Designing a minibinder against a Staphylothermus AsnC family regulator

The target is an AsnC family transcriptional regulator from Staphylothermus, possibly just one domain. Its site is a largely hydrophobic set of strands beside a loop bearing aromatic and acidic side chains.

Target sequence: MKEIIAFLRVEAGKENEILEKLSSLNEVKEACIVFGEYDIIAHFKIDIEEDLLPQATIIKAHRIISEKLHGIEGITDIVFLPVGESFIKRRGPVQVEIPVPINNPTD

Starting binder, a helical 84-residue design: MSELMRRALLSRYRRMSDERLERTLRRAIRKMGGEIFERFVRELERIVPGVPSDEESIIEVIKESRRAGEDAALELLVAFSDRR

Modelled complex:
């Protein structure tokens, strides 16, 4: 089980609609509309098989979440912050987790 | 909002550049609207007495607090985001 925090920016006016769609997902433990850079913060619990490399497990979790969110219209940006880890910045930084690549072509 | 989500949101604000934080605060204030912003300013005055109530002064006070390593203003912003 991996826990992931996602920050979502959404089209103006769709905050409640998207929140309801998020809350209907089995993987979403909690979601809230927030003020700031993003409009929604969501807490995911993803039941996935752990890899020998912990970073690979996290990348798989991000990919699963992204695929589930692609079915929700109106999400304009997503950033992930893994629970208990320093998500990397980008510093604004380069959001190294925005795409969920492992540099290896195998997932 | 769980403590985990509060900490995640606060961590974002702490790590932003000053320029990005300023843009973020403008967005937040505009999205609050007048009533919520007025309440936010009242609570901020309890933390930083004498702050002027205009948007620009509020943004600068929050930026200055963060530069000083003081999180109370950002924690207040996070608490105001806890609106479910």
């Amino acid at each position: 089980m991996k826990e992931i925090i996602a920050f979502l920016r959404v089209e103006a006016g769709k905050e409640n609609e998207i929140l309801e769609k998020l809350s209907s997902l089995n993987e979403v433990k909690e979601a809230c509309i927030v003020f700031g850079e993003y409009d929604i913060i969501a807490h995911f619990k993803i039941d996935i098989e752990e890899d020998l490399l912990p970073q690979a497990t996290i990348i798989k979790a991000h990919r699963i979440i992204s695929e589930k969110l692609h079915g929700i219209e109106g999400i304009t940006d997503i950033v992930f912050l893994p629970v208990g880890e320093s998500f990397i910045k980008r510093r604004g930084p380069v959001q190294v987790e925005i795409p969920v690549p492992i540099n290896n072509p195998t997932d | 909002m769980s403590e985990l989500m509060r900490r995640a949101l606060l961590s974002r604000y702490r790590r932003m550049s000053d320029e990005r934080l300023e843009r973020t605060l403008r967005r937040a204030i505009r999205k609050m609207g007048g009533e919520i912003f007025e309440r936010f300013v009242r609570e901020l005055e309890r933390i930083v007495p004498g702050v002027p109530s205009d948007e620009e002064s509020i943004i600068e006070v929050i930026k200055e607090s963060r530069r000083a390593g003081e999180d109370a203003a950002l924690e207040l912003l996070v608490a105001f985001s806890d609106r479910r």

Nothing here is measured: all structures and outcomes are computed. Replacements are always in the binder, and each mutant is made from and compared with the incumbent, the best design so far.

The first mutant changes Ala8 to Arg, Tyr13 to Arg and Arg20 to Tyr. Its engagement with the target likely fades sharply. It cannot be placed reliably, but Tyr20 cannot keep Arg20's salt bridge to target Glu37, and Arg8 puts a charge near hydrophobic target Ile5 and Phe7.

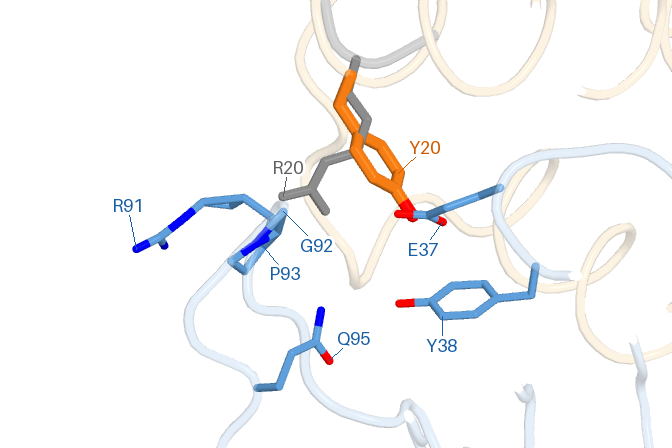
Arg20 to Tyr near target Glu37 and Tyr38, overlaid on the earlier pose, with the old side chain gray, the new orange and target residues blue. These views use one predicted model apiece and draw its polar contacts as dashes; some don't hold up in repeat predictions, and the text doesn't count them.

Looking at Leu9 to Phe, Arg20 to Phe and Met32 to Glu, the predicted verdict is strongly unfavorable. Again the pose is uncertain. Arg20's charge is gone, and glutamate seems a poor substitute for methionine against target Phe35.

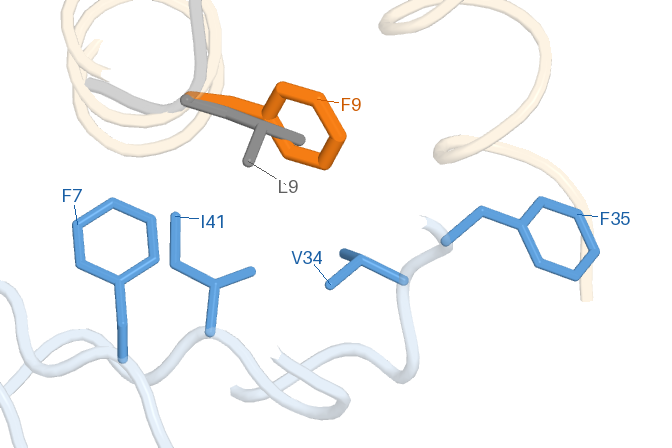
Leu9 to Phe near target Phe7, Val34 and Ile41, overlaid on the earlier pose.

Arg7 to Glu, Thr24 to Val and Ala28 to Thr: a better binder, by prediction. In helix 2, Val24 keeps threonine's contact with target Gly36 and Glu37, while Thr28 touches target Gly36 as well as Phe35. Small branched side chains may fit this loop snugly, though no replacement is tested alone. Position 7 has no lasting contact either way. Binder Ser81 gains a backbone hydrogen bond to target Phe35 as Tyr13 loses its own bond there. This becomes the incumbent.

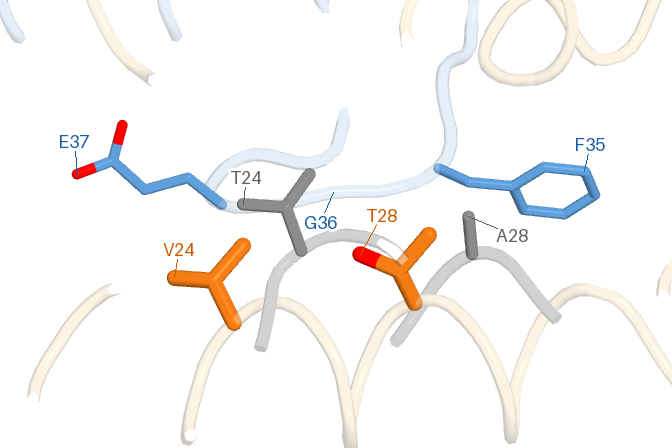
Thr24 to Val and Ala28 to Thr beside target Phe35, Gly36 and Glu37.

With Glu7 to Trp, Arg12 to Phe and Lys31 to Arg, binding is expected to decrease greatly. Trp7 reaches target Gly92 and Val94, and Arg31 keeps the salt bridge to target Asp39. Phe12 rests against target Phe7 and Tyr38 but gives up Arg12's salt bridge to Glu37, which may outweigh the added contacts.

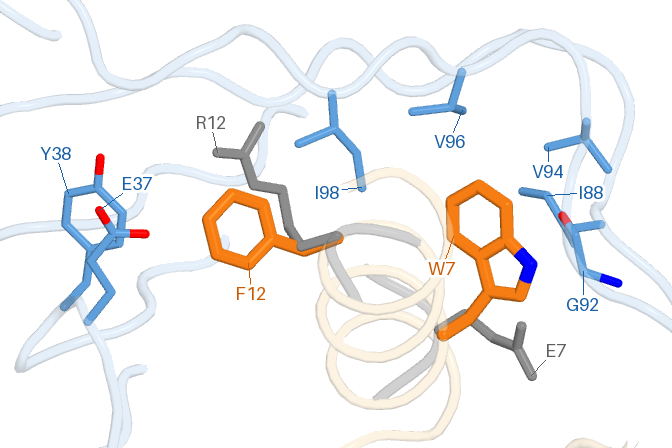
Arg12 to Phe and Glu7 to Trp with target Glu37, Tyr38, Gly92 and Val94, the old binder overlaid on the new pose.

With Ser2 to Tyr, Glu7 to Gln and Asp82 to Glu, the modelled binder may well hold the target less avidly. The new side chains touch target Glu30, Phe87 and Cys32, respectively. However, binder Leu4, Met5 and Leu9 lose target Val83, Ala42 and Phe7, suggesting that helix 1 sits less well.

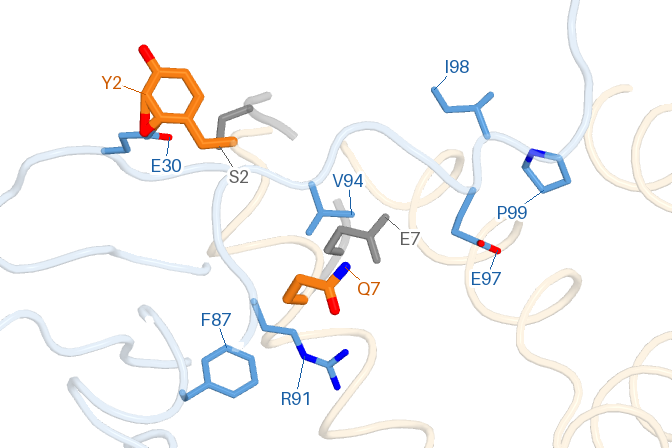
Glu7 to Gln and Ser2 to Tyr near target Glu30 and Phe87.

The predicted interaction of the mutant carrying Met5 to Leu, Leu9 to Glu and Tyr13 to His loses much of the incumbent's strength. Leu5 gains target Ile5 but no longer reaches Cys32, Ala42 or His43, and His13 makes no stable contact. Glu9 trades target Phe7 for Ile41, and a charge on that hydrophobic surface is a plausible cost.

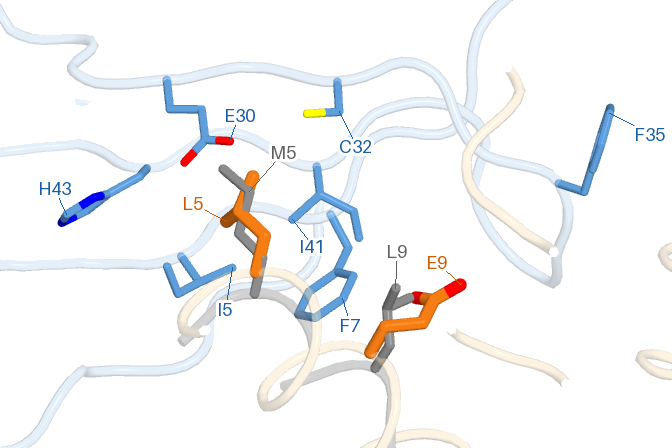
Met5 to Leu and Leu9 to Glu among target Ile5, Phe7, Glu30 and Ile41.

Next come Glu7 to Phe, Arg12 to Tyr and Arg15 to Met, and engagement likely fades steeply. Binder Phe7 finds target Phe87, while Met15 has no persistent partner. Tyr12 hydrogen-bonds to target Glu37, probably a poor exchange for a salt bridge, and binder Met16 loses that same glutamate.

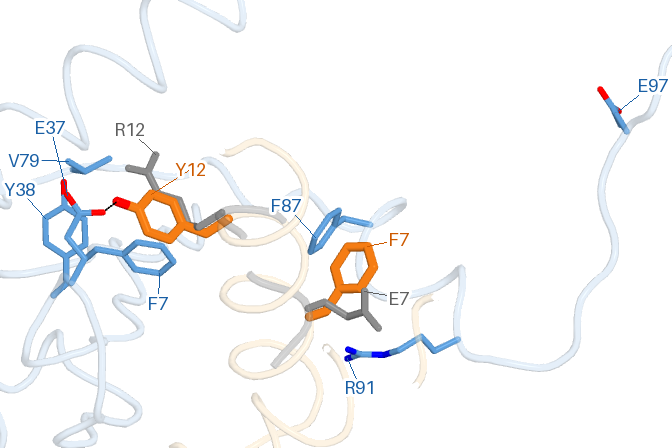
Arg12 to Tyr and Glu7 to Phe near target Phe7, Glu37, Tyr38 and Phe87.

For Tyr13 to Thr, Met16 to Asn and Ser81 to Asp, the computed verdict is heavily unfavorable. No trustworthy pose emerges. Ser81's backbone bonds to target Phe35, so aspartate may bring an unwelcome charge to that ring, and asparagine may be too short to replace Met16 against target Glu37.

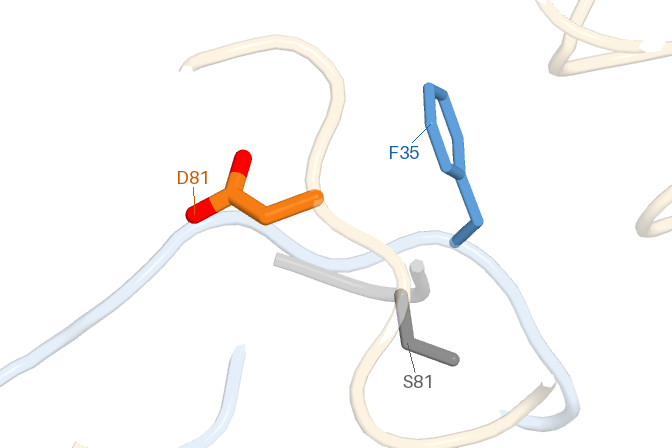
Ser81 to Asp beside target Phe35, overlaid on the earlier pose.

Ala8 to Leu, Arg12 to Ala and Arg15 to Val: a far worse binder in the prediction. Its placement is unresolved. Ala8 already touches target Ile5 and Phe7, so leucine may crowd them, while Ala12 lacks both the reach and the charge of arginine.

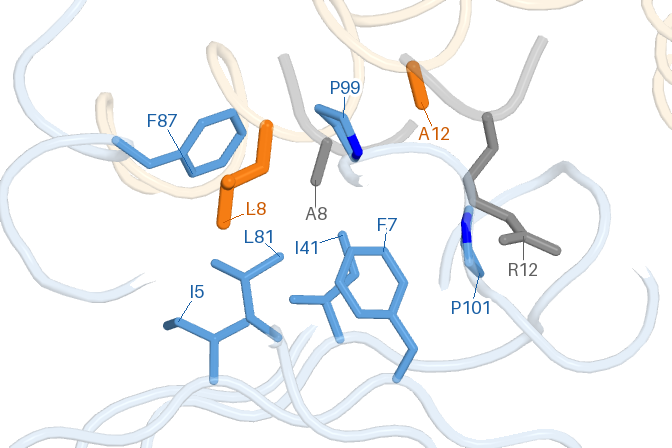
Ala8 to Leu and Arg12 to Ala near target Ile5, Phe7 and Leu81.

Once Arg12 goes to Met, Arg14 to Gly and Met16 to Lys, binding is expected to decrease. Met12 lies against target Phe7 and Tyr38 without a salt bridge, but Lys16 forms one with target Glu37, perhaps compensating in part. Position 14 stays off the interface, although glycine can destabilize a helix.

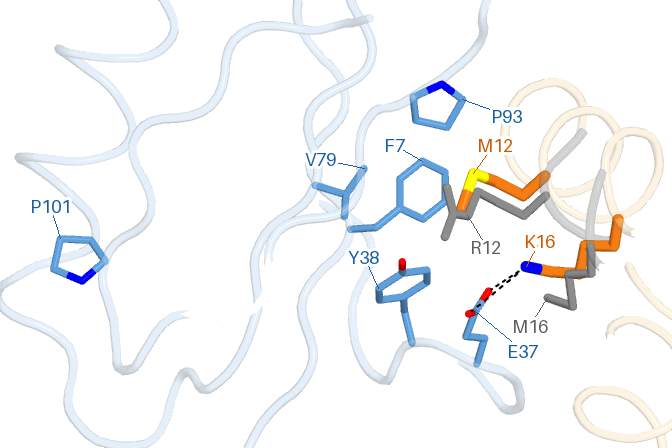
Arg12 to Met and Met16 to Lys with target Phe7, Glu37 and Tyr38.

With Met1 to Trp, Met16 to Asn and Arg83 to Met, the modelled binder may well bind far less avidly. There is no dependable pose to explain why. In the incumbent, Arg83 lies along target Ile33, Val34 and Phe35 and bonds to Ile33 through the backbone, an arrangement that could be disturbed.

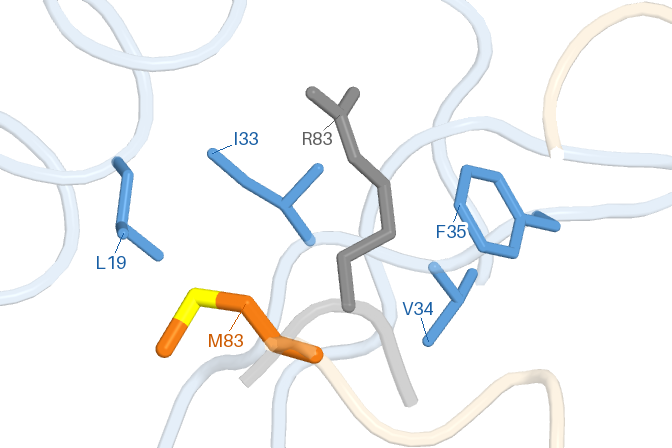
Arg83 to Met near target Leu19, Ile33, Val34 and Phe35, overlaid on the earlier pose.

The interaction made with Met1 to Tyr, Arg12 to Glu and Arg15 to Lys is predicted to lose a great deal of strength. The binding mode is unclear, but Glu12 reverses the charge facing target Glu37, probably turning attraction into repulsion.

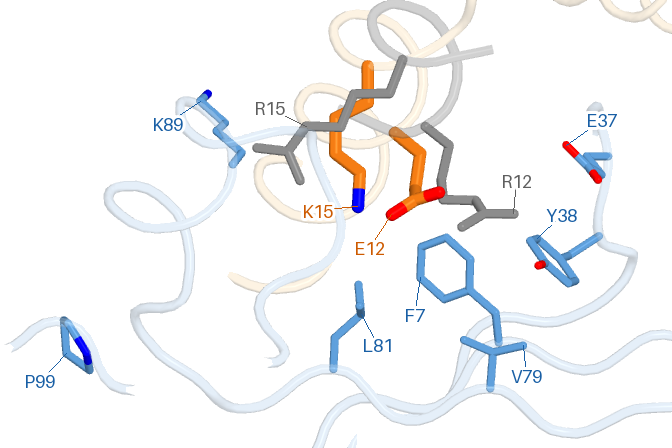
Arg12 to Glu and Arg15 to Lys near target Phe7, Glu37 and Pro99.

With Met1 to Val, Ala8 to Glu and Met32 to Asn, engagement likely fades drastically, and the binder finds no convincing placement. Met1 only grazes the target, so the likelier problems are the polar side chains at positions 8 and 32, which previously lay against target Ile5 and Phe7, and Phe35, respectively.

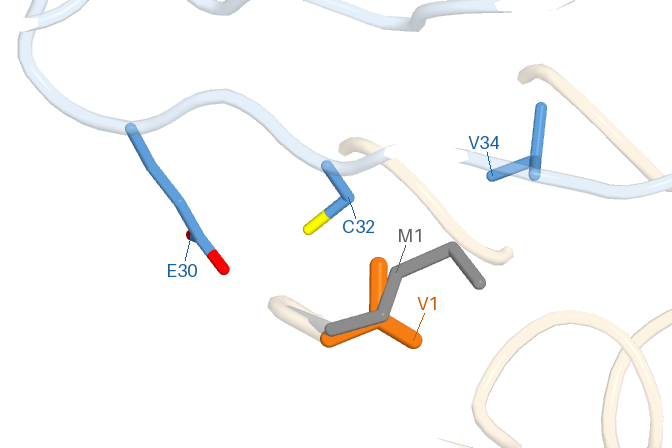
Met1 to Val near target Glu30, Cys32 and Val34, overlaid on the earlier pose.

Looking at Met5 to Leu, Leu9 to Met and Ser11 to Glu, the predicted verdict is favorable. Leu5 touches target Ile5, Glu30 and Ile41, exactly as in the weaker mutant with Glu9, so those contacts alone cannot explain the gain. Met9 shifts from target Phe7 to Val34, staying hydrophobic, and Glu11 reaches target Leu81, where serine had no regular partner. Binder Ser81 also adds a hydrogen bond and packing with target Phe35. The set becomes the incumbent.

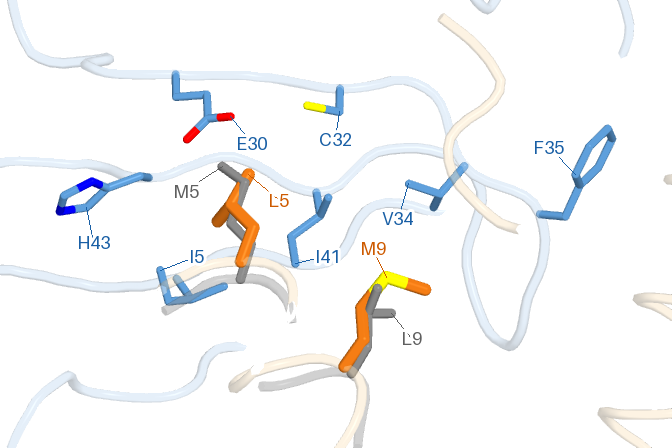
Met5 to Leu and Leu9 to Met with target Ile5, Glu30, Val34 and Ile41.

Met1 to Phe, Arg27 to Gln and Ser81 to Ile: a much worse predicted binder. Phe1 extends from target Cys32 to Val34 and Ile41, and binder Met9 loses Val34. Gln27 gives up the salt bridge to target Asp39 and the hydrogen bond to the Gly36 backbone. Ile81 keeps the backbone pairing with target Phe35 but lacks serine's bonding hydroxyl. These polar losses may outweigh the extra packing.

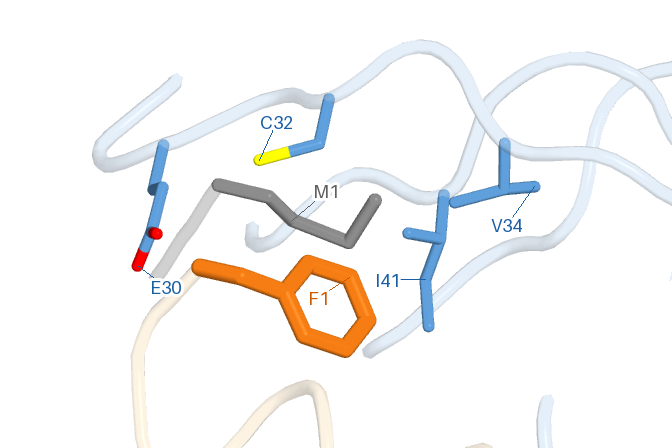
Met1 to Phe among target Glu30, Cys32, Val34 and Ile41.

With Leu5 to Gln, Met9 to Leu and Arg12 to Lys, binding is expected to drop far below the incumbent's, and the pose is unreliable. Leu9 was tolerated earlier, so suspicion falls on polar Gln5 against target Ile5 and Ile41, or on Lys12, which keeps the charge but lacks arginine's flat guanidinium group.

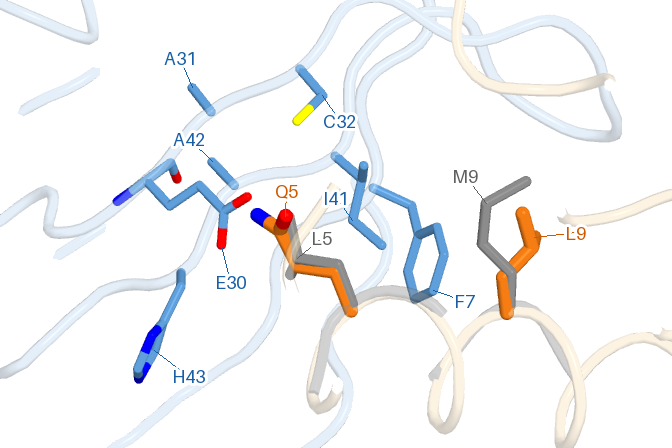
Leu5 to Gln and Met9 to Leu near target Phe7, Glu30 and Ile41, overlaid on the earlier pose.

The best design therefore carries Leu5, Glu7, Met9, Glu11, Val24 and Thr28. It is predicted to bind far better than the start, with a confidently modelled interface.

Final binder: MSELLREAMLERYRRMSDERLERVLRRTIRKMGGEIFERFVRELERIVPGVPSDEESIIEVIKESRRAGEDAALELLVAFSDRR

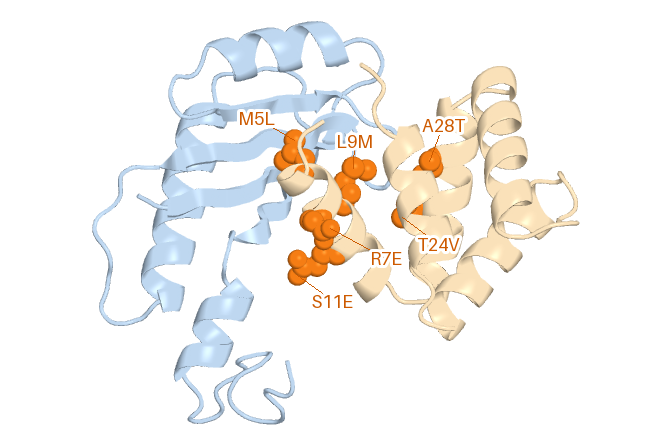
The final complex, target pale blue and binder pale orange, with side chains changed from the start as orange spheres.

Since replacements always come in groups, single-position lessons are inferences. The predictions favor hydrophobic side chains at binder positions 4, 5 and 9 against the target's strands and Val34, with a small alanine at 8. At the target's Phe35 loop they favor compact Val24 and Thr28, nonpolar Met32 and Ile36, and hydrogen bonds from Ser81 and the Arg83 backbone. They also favor positive partners for the target's acids: Arg12 and Arg20 for Glu37, next to Met16, and Arg27 and Lys31 for Asp39.

They disfavor polar or charged side chains at binder positions 5, 8, 9 and 32, and every mutant replacing Arg12 fares worse. Bulky aromatics at positions 1, 2 and 7 can add contacts, but none appears in a design with better predicted binding.